Substitutions in a nanobody against a cupin domain-containing protein

The starting design was a nanobody (VHH) modelled with all three CDR loops against a helix and neighbouring strands of a cupin domain-containing protein from Pseudomonadota. All structures and outcomes described here were computed, and none was confirmed by experiment.

Target sequence: MPTVLILDDRYPQGDDVFVAVRVFRLPTEVPGSTHDLKYSLAYVVDGVCVLRFGNEAGKGDHVHRGEAEEPYLFTLLDQLLADFWTAVDDWRK

Starting nanobody sequence: QVQLVESGGGVVQPGRSLRLSCAASGFTGIYYWTGWYRQAPGKQRELVASIVGPFGTTNYADSVKGRFTISRDNSKNTMYLQMNSLKPEDTAVYYCAKIRSTGNGVTPDYWGQGTQVTVSS

In silico complex, binder last:
């Protein structure tokens, strides 16, 4: 099975503010993860990625908040997306 | 700034149908994490149906499966609950809610004012 693109979207959120979402399904587990979804969800404000959920480059599931990085417990795509959009909402507060 | 406005409630006979609407504003993106809850007299508020994520994944309480259908129109920021084959036990105030993540699930964080649904002969 080839890699399948699931989501590849960009959402403007105001002047120089956007969300970028990319999710692929791999034929095997993503290196560093226990599941087959490879993803990068980013919130960019004035050219700076202030928030990112991702599991690329063999790093496993993780979250970046500015300079801070922490592990992320992946369960389901819908929960990942809920976690991400909630974090965006919380950043805007 | 988050606003949720329900409409479509009323008094109906058992076996009839109602359609509830929830107009939403004050949050953006195509990822509506929204649902319908209800509260009958003397009972706790309970989840009736939810519709989440870019693909519109739905979930229903067992008591309404096969009778109620949740849907949404993202272009109008509006969510709907089609309630068919209504029963007296469906009598409640129905609330729409915006849902947020708790890390291992979701929970409502903003509520509408509610719309009364009364099913009686």
């Amino acid at each position: 099975m080839p890699t399948v693109l699931i989501l590849d979207d960009r959402y403007p959120q105001g002047d120089d503010v956007f969300v970028a979402v990319r999710v692929f399904r791999l034929p095997t587990e993503v290196p560093g993860s226990t599941h087959d979804l490879k993803y990068s969800l980013a919130y960019v404000v004035d050219g700076v990625c202030v928030l990112r959920f991702g599991n690329e480059a063999g790093k496993g599931d993780h979250v970046h908040r500015g300079e801070a990085e922490e592990p992320y417990l992946f369960t389901l795509l819908d929960q990942l997306l809920a976690d991400f959009w909630t974090a965006v909402d919380d950043w805007r507060k | 700034q988050v606003q949720l406005v329900e409409s479509g409630g009323g008094v109906v006979q058992p076996g009839r149908s109602l359609r509830l609407s929830c107009a939403a504003s004050g949050f953006t993106g195509i990822y509506y994490w929204t649902g319908w809850y209800r509260q009958a007299p003397g009972k706790q508020r309970e989840l009736v149906a939810s519709i989440v994520g870019p693909f519109g994944t739905t979930n229903y309480a067992d008591s309404v499966k096969g009778r109620f259908t949740i849907s949404r129109d993202n272009s109008k920021n509006t969510m709907y609950l089609q309630m068919n084959s209504l029963k007296p036990e469906d009598t409640a105030v129905y609330y729409c809610a915006k849902i947020r993540s708790t890390g291992n699930g979701v929970t409502p964080d903003y509520w509408g004012q509610g719309t009364q649904v009364t099913v009686s002969s």

Residues are numbered sequentially along each chain, not by an antibody scheme. In CDR1, Thr28 hydrogen-bonded to target Gln13, Tyr31 met target Tyr11 and Trp85, and Trp33 lay on target Leu81 and Ala82. In CDR2, Pro54 and Phe55 covered a hydrophobic patch formed by target Ile6, Leu7 and Leu81, while Thr57 hydrogen-bonded to target Asp78. CDR3 followed the polar side of the helix, where Ser101 made hydrogen bonds and Lys98 and Arg100 formed salt bridges with target Asp89 and Asp90. Each variant was compared with the template, the best design up to that point.

The variant F55G with G103S was predicted to destabilize the complex. Binder Phe55 had rested on target Ile6, while binder Gly103 only grazed target Gln79 and Asp83. Loss of the ring's hydrophobic contact is a plausible cause, but the variant could not be placed reliably and the substitutions were not separated.

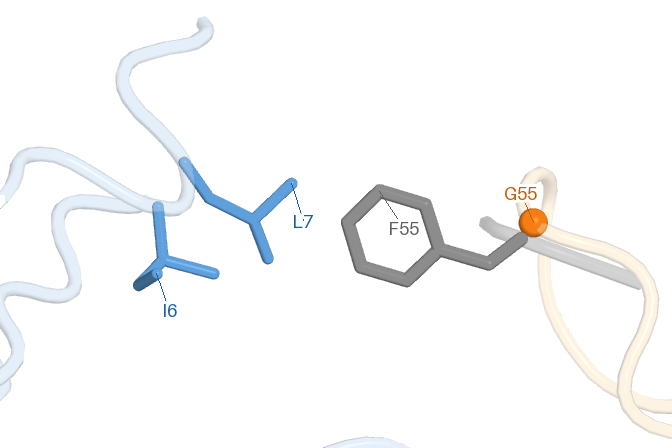
F55G laid onto the template's pose near target Ile6 and Leu7, with the old side chain gray, the new one orange and target residues blue. Here and below, any dashes link polar atoms that lie close in one sampled model; the description keeps to bonds found in a majority of the models.

With Y31F, predicted binding was far weaker. Binder Tyr31 had packed against target Tyr11 and Trp85 and hydrogen-bonded to the former. Phenylalanine lacks only the hydroxyl, yet no dependable pose emerged, suggesting that this template relied on the hydrogen bond.

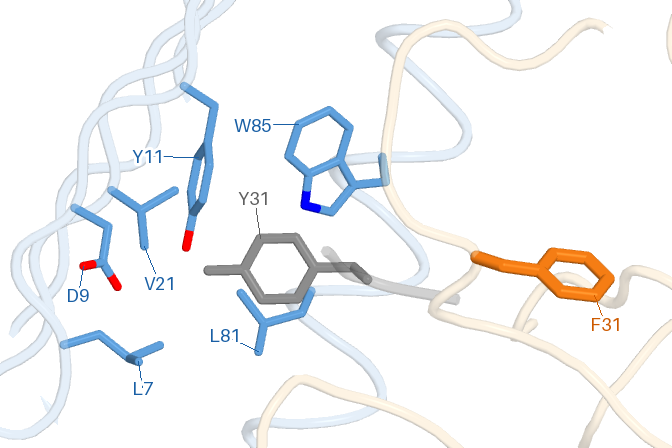
Y31F laid onto the template's pose, with target Tyr11, Leu81 and Trp85 among the residues drawn.

V52S with V106I left predicted binding about the same, and the template was retained. Both binder valines had been marginal contacts, whereas in a shifted pose Ser52 met target Gln79 and Ile106 reached target Leu73 and Thr75. Binder Thr28 switched its hydrogen bond from target Gln13 to Asp89, and binder Tyr31 lost hold of target Tyr11. The gains and losses may have cancelled.

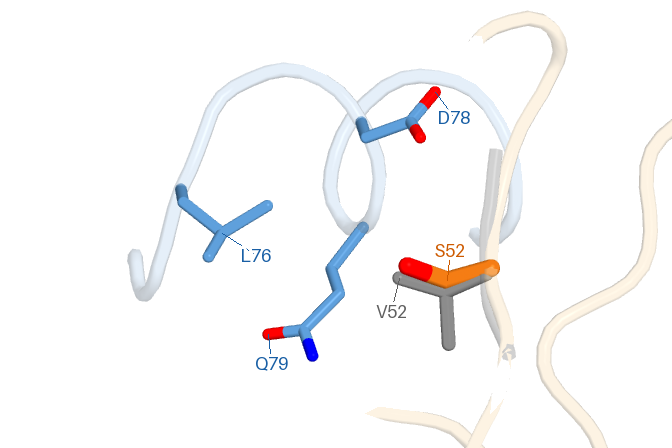
V52S near target Leu76, Asp78 and Gln79, with the old binder laid onto the new pose.

Y31F with G103S came out far behind in the prediction. The variant again lacked the hydroxyl that bonded to target Tyr11, and its placement was uncertain. Y31F alone had produced a similar result, so little can be inferred about the serine.

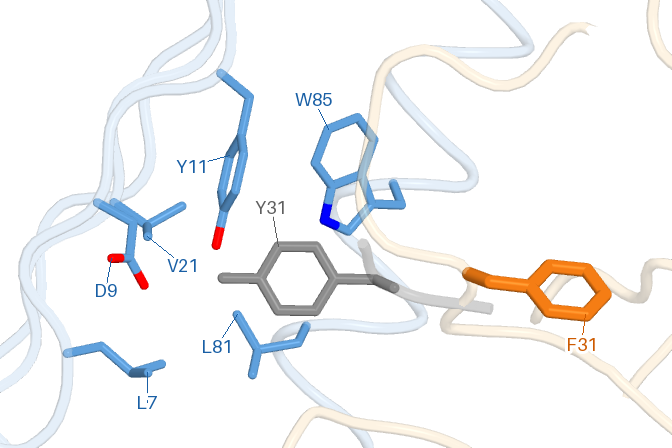
Y31F amid target Leu7, Asp9, Tyr11, Val21, Leu81 and Trp85.

G29L with G105N was predicted to stabilize the complex, and this variant became the template. Neither new residue held a steady target contact, and the backbone hydrogen bond from binder Gly105 to target Gln79 disappeared. The pose shifted: binder Trp33 left target Ala82 to pack against and hydrogen-bond to Gln79, and binder Val52 settled on target Asp78, while contacts with target Gln13 and Leu7 were lost. Replacing glycines may have restricted the loops favorably, but the contacts do not establish this or show which substitution mattered.

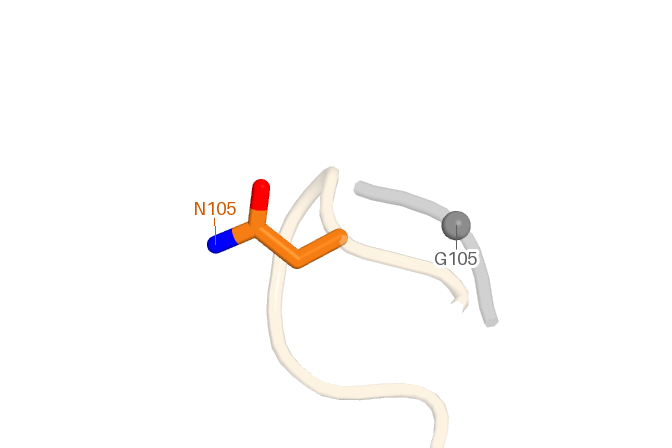
G105N with the old binder laid onto the new pose and no target residue close enough to be drawn.

Combining V52F and R100Q was predicted to impair binding severely. Binder Val52 had sat against target Asp78, and binder Arg100 had lain on target Thr86 and paired with Asp90, though close to the like charge of Lys93. No reliable pose was obtained. Crowding by the larger ring, loss of the salt bridge, or both could be responsible.

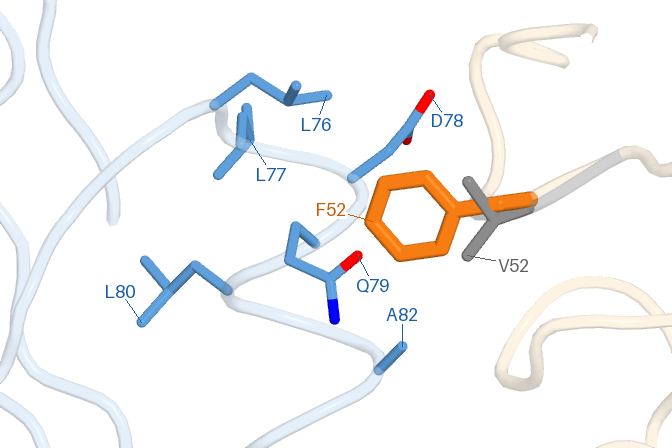
V52F laid onto the template's pose beside target residues including Leu77, Asp78 and Gln79.

G53R made predicted binding much weaker. Binder Gly53 had only brushed target Asp78, but its neighbours lay directly against the helix. Although arginine could in principle pair with that aspartate, the variant had no credible placement, perhaps because the loop had no room for a long side chain.

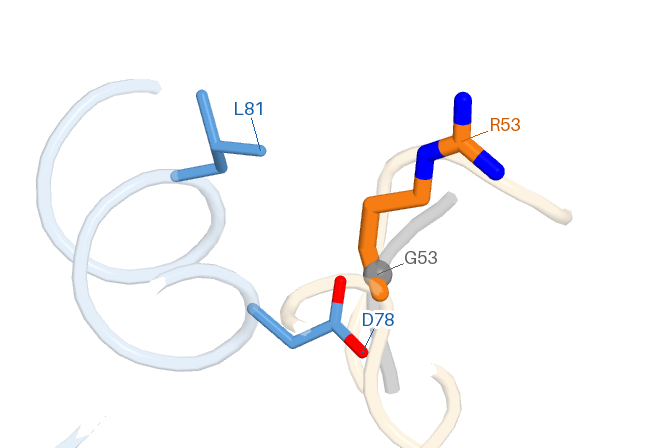
G53R laid onto the template's pose near target Asp78 and Leu81.

W33A with R100I was predicted to destabilize the complex greatly. The substitutions removed both the binder indole that engaged target Gln79 and the charge that paired with target Asp90. The resulting pose was uncertain, and this variant alone could not distinguish the two losses.

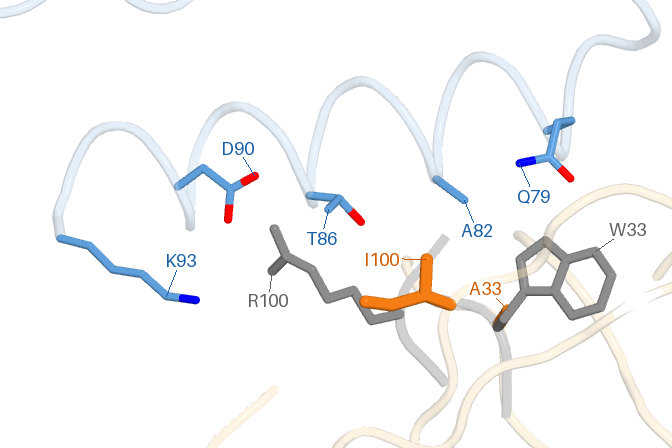
R100I and W33A laid onto the template's pose, with target Gln79, Ala82, Thr86, Asp90 and Lys93.

Y31I came out behind in the prediction. Isoleucine preserved packing against target Trp85 but could not hydrogen-bond to target Tyr11. Elsewhere, binder Trp33 lost its hydrogen bond to target Gln79, while binder Ser101 gained one to target Asp83. Hydrophobic contact alone apparently did not replace the tyrosine in this template.

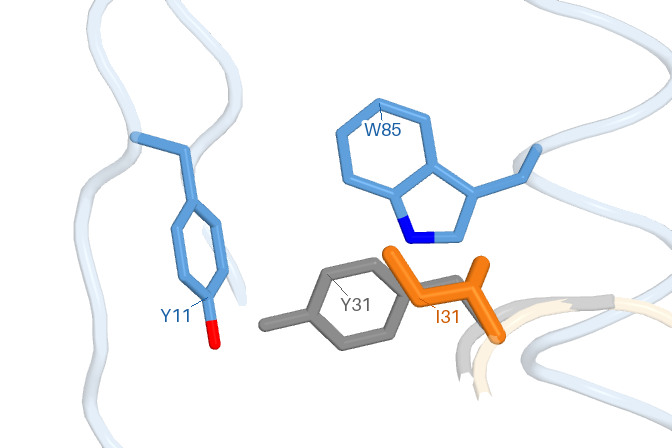
Y31I beside target Tyr11 and Trp85.

For W33G with R100T, predicted binding was far weaker. Glycine offers no side chain to target Gln79, and threonine is short and uncharged, so it cannot form a salt bridge with target Asp90. The variant could not be positioned with confidence, and either loss may have contributed.

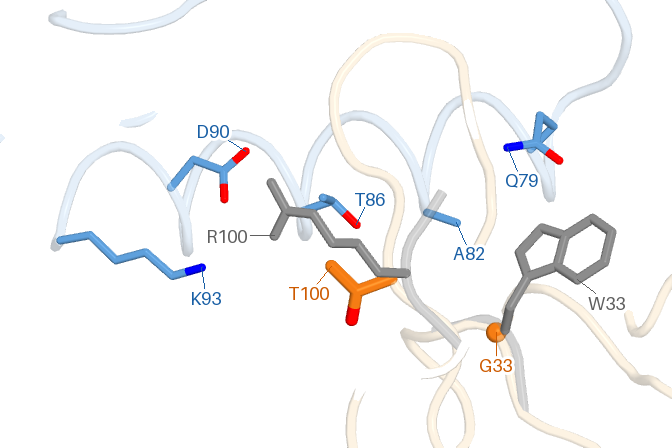
R100T and W33G laid onto the template's pose, with target Gln79, Ala82, Thr86, Asp90 and Lys93.

W33A with I99L was predicted to improve binding, and both substitutions were carried forward. Binder Ala33 gave up the tryptophan's contacts with target Gln79 and only skimmed Ala82, while binder Leu99 came lightly against target Thr86. Binder Ser101, however, gained packing on target Ala82, a hydrogen bond to Asp83 and a backbone hydrogen bond to Thr86. Together the substitutions may have let CDR3 seat more closely on the helix. Since the tryptophan was dispensable here, replacement of Arg100 is the likelier cause of the earlier W33A with R100I result.

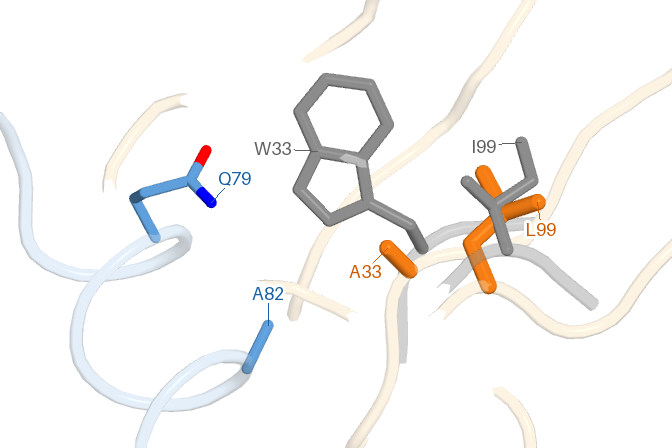
W33A and I99L with target Gln79 and Ala82.

K98N with G103N fell far behind the new template in the prediction. Binder Lys98 had formed a salt bridge with target Asp89, and binder Gly103 a backbone hydrogen bond with target Asp83. Neither asparagine kept a steady contact, and the nanobody adopted a different pose. The charge pair, the close backbone approach that glycine permits, or both probably helped to locate CDR3.

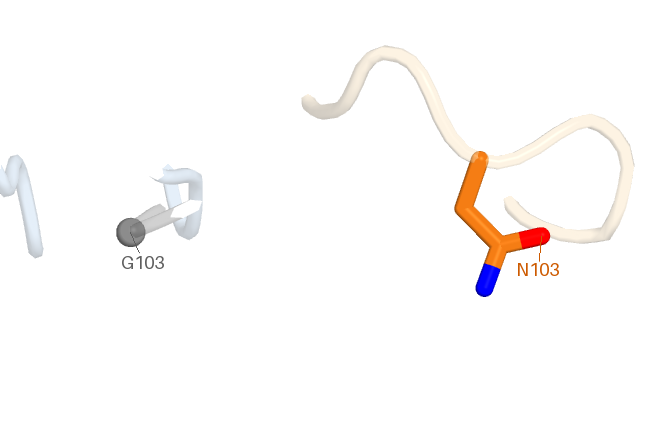
G103N with the old binder laid onto the new pose and no target residue near enough to appear.

Y31F, made on this template, was predicted to stabilize the complex and was adopted. Here binder Tyr31 packed against target Tyr11 and Trp85 without a hydrogen bond, and Phe31 kept both contacts. A hydroxyl with no partner is costly to bury, which may explain why the same substitution had the opposite effect in the starting design, where the bond was present.

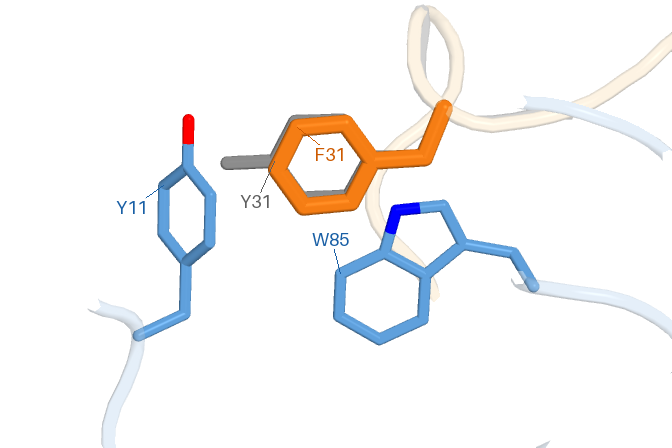
Y31F beside target Tyr11 and Trp85.

P54H with S101N was predicted to impair binding sharply. Binder His54 exchanged the proline's packing on target Leu81 for contact with Leu7 and a backbone hydrogen bond to Asp78. Binder Asn101 engaged only target Asp83, losing the serine's contacts with Gln79, Ala82 and Thr86. Asparagine may be too large to sit between these helical turns, although the histidine could share responsibility.

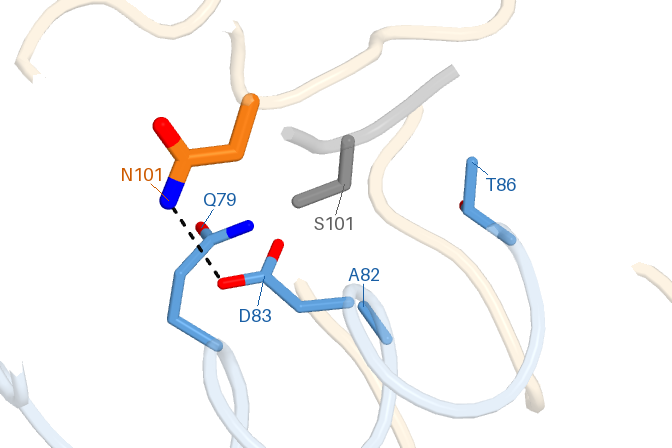
S101N with target Gln79, Ala82, Asp83 and Thr86.

F31L made no appreciable difference to predicted binding, so the template kept Phe31. Leucine packed against the same target residues, Tyr11 and Trp85, and binder Thr102 gained a backbone hydrogen bond to target Asp83. In this setting, an aliphatic side chain seemed to serve about as well as a ring.

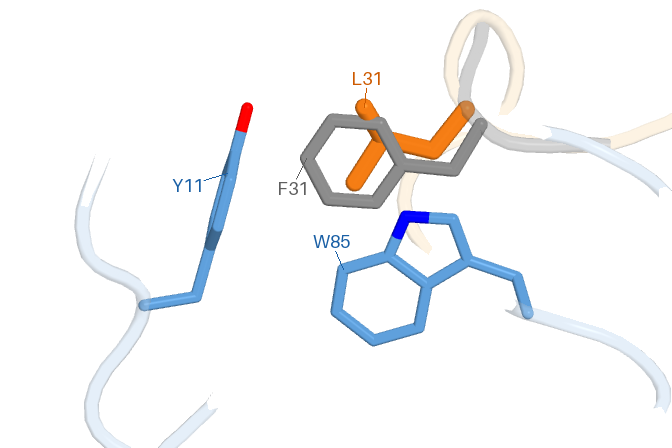
F31L beside target Tyr11 and Trp85.

Predicted binding was much weaker with Y32I. Binder Tyr32 had packed against target Trp85 and Asp89 and hydrogen-bonded to the aspartate. Isoleucine retained only the Trp85 contact, and binder Phe55 also parted from target Leu7. This single substitution suggests that the site favors the reach and polar tip of tyrosine.

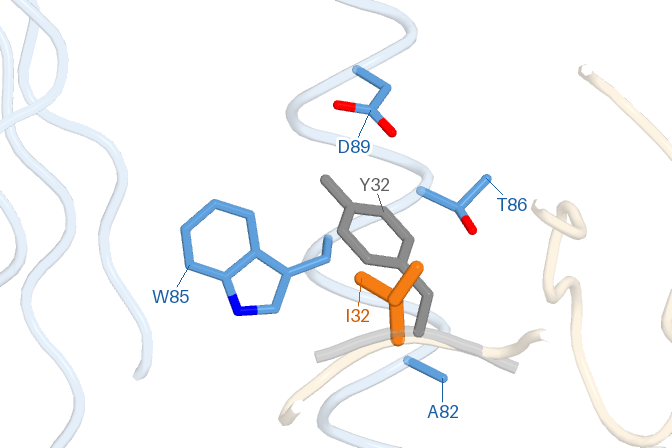
Y32I with target Ala82, Trp85, Thr86 and Asp89.

Y32V with L99T was predicted to destabilize the complex markedly. Valine cannot supply the tyrosine's hydrogen bond to target Asp89, whereas binder Leu99 had made only glancing contact with target Thr86. No trustworthy pose resulted. Given Y32I, loss of the tyrosine may suffice as an explanation.

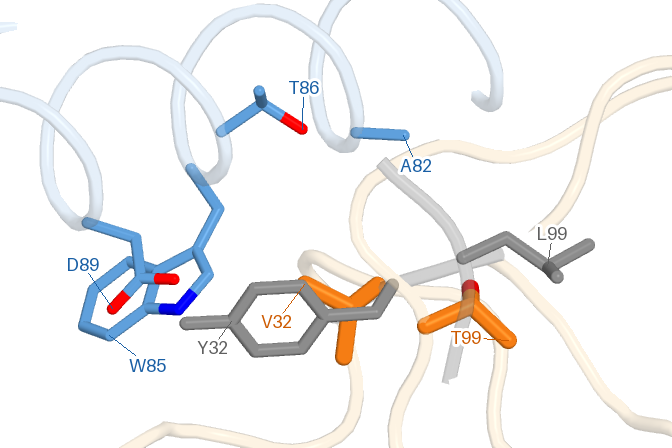
Y32V and L99T with target Ala82, Trp85, Thr86 and Asp89.

Y32N with F55W came out far behind in the prediction. Asparagine is polar but lacks the ring that lay on target Trp85. Binder Phe55 had fitted against target Leu7, Leu77 and Asp78, where tryptophan might be too bulky. With the placement unresolved and Tyr32 also replaced, the tryptophan's own effect is unknown.

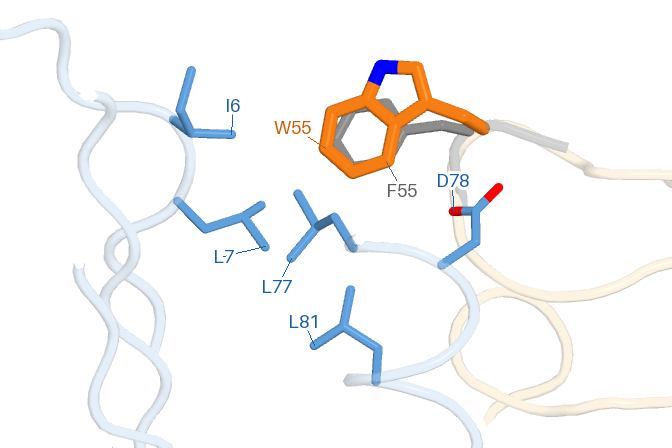
F55W with target Ile6, Leu7, Leu77, Asp78 and Leu81.

V52S with S101K was predicted to impair binding greatly. Binder Val52 had rested on target Asp78, and binder Ser101 had nestled among target Gln79, Ala82, Asp83 and Thr86. The variant gave no reliable pose. Lysine's length is the more likely problem, despite the nearby aspartate, because V52S had been tolerated earlier, albeit with another partner and template.

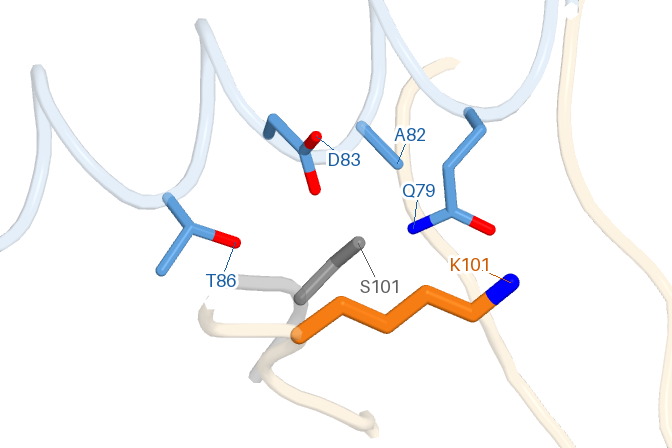
S101K laid onto the template's pose, with target Gln79, Ala82, Asp83 and Thr86.

The best design of the series carried G29L, Y31F, W33A, I99L and G105N. Its predicted binding was far stronger than that of the starting design, and its interface was modelled with confidence.

Final nanobody sequence: QVQLVESGGGVVQPGRSLRLSCAASGFTLIFYATGWYRQAPGKQRELVASIVGPFGTTNYADSVKGRFTISRDNSKNTMYLQMNSLKPEDTAVYYCAKLRSTGNNVTPDYWGQGTQVTVSS

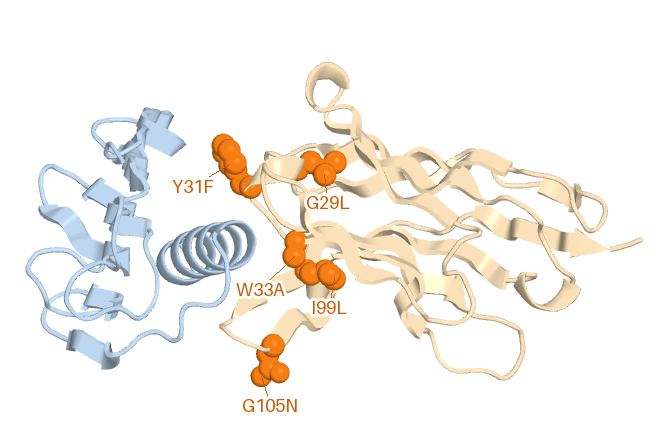
The whole final complex, with the target pale blue, the binder pale orange and the side chains that differ from the start as orange spheres.

Overall, the predictions favor a binder that complements the acidic residues along the target helix and covers the adjacent hydrophobic surface. In CDR3, this means positive side chains at 98 and 100 for target Asp89 and Asp90, a small hydrogen-bonding serine at 101, and glycine at 103 close to target Gln79 and Asp83. In CDR2, it means Val52, Pro54 and Phe55 packing across target Leu7, Leu77, Asp78 and Leu81, with binder residues 55 to 57 hydrogen-bonding to Asp78. These preferences rest on modelled contacts and paired substitutions. In CDR1, single substitutions support tyrosine at 32 for target Trp85 and Asp89, and a hydrophobic residue at 31 for target Tyr11 and Trp85, with a hydroxyl favored only where the pose gives it a partner. Alanine sufficed at binder position 33 alongside Leu99. The predictions disfavor shortening binder Tyr32, placing arginine at 53, and variants that enlarge Ser101, strip the ring from Phe55 or neutralize Lys98 or Arg100.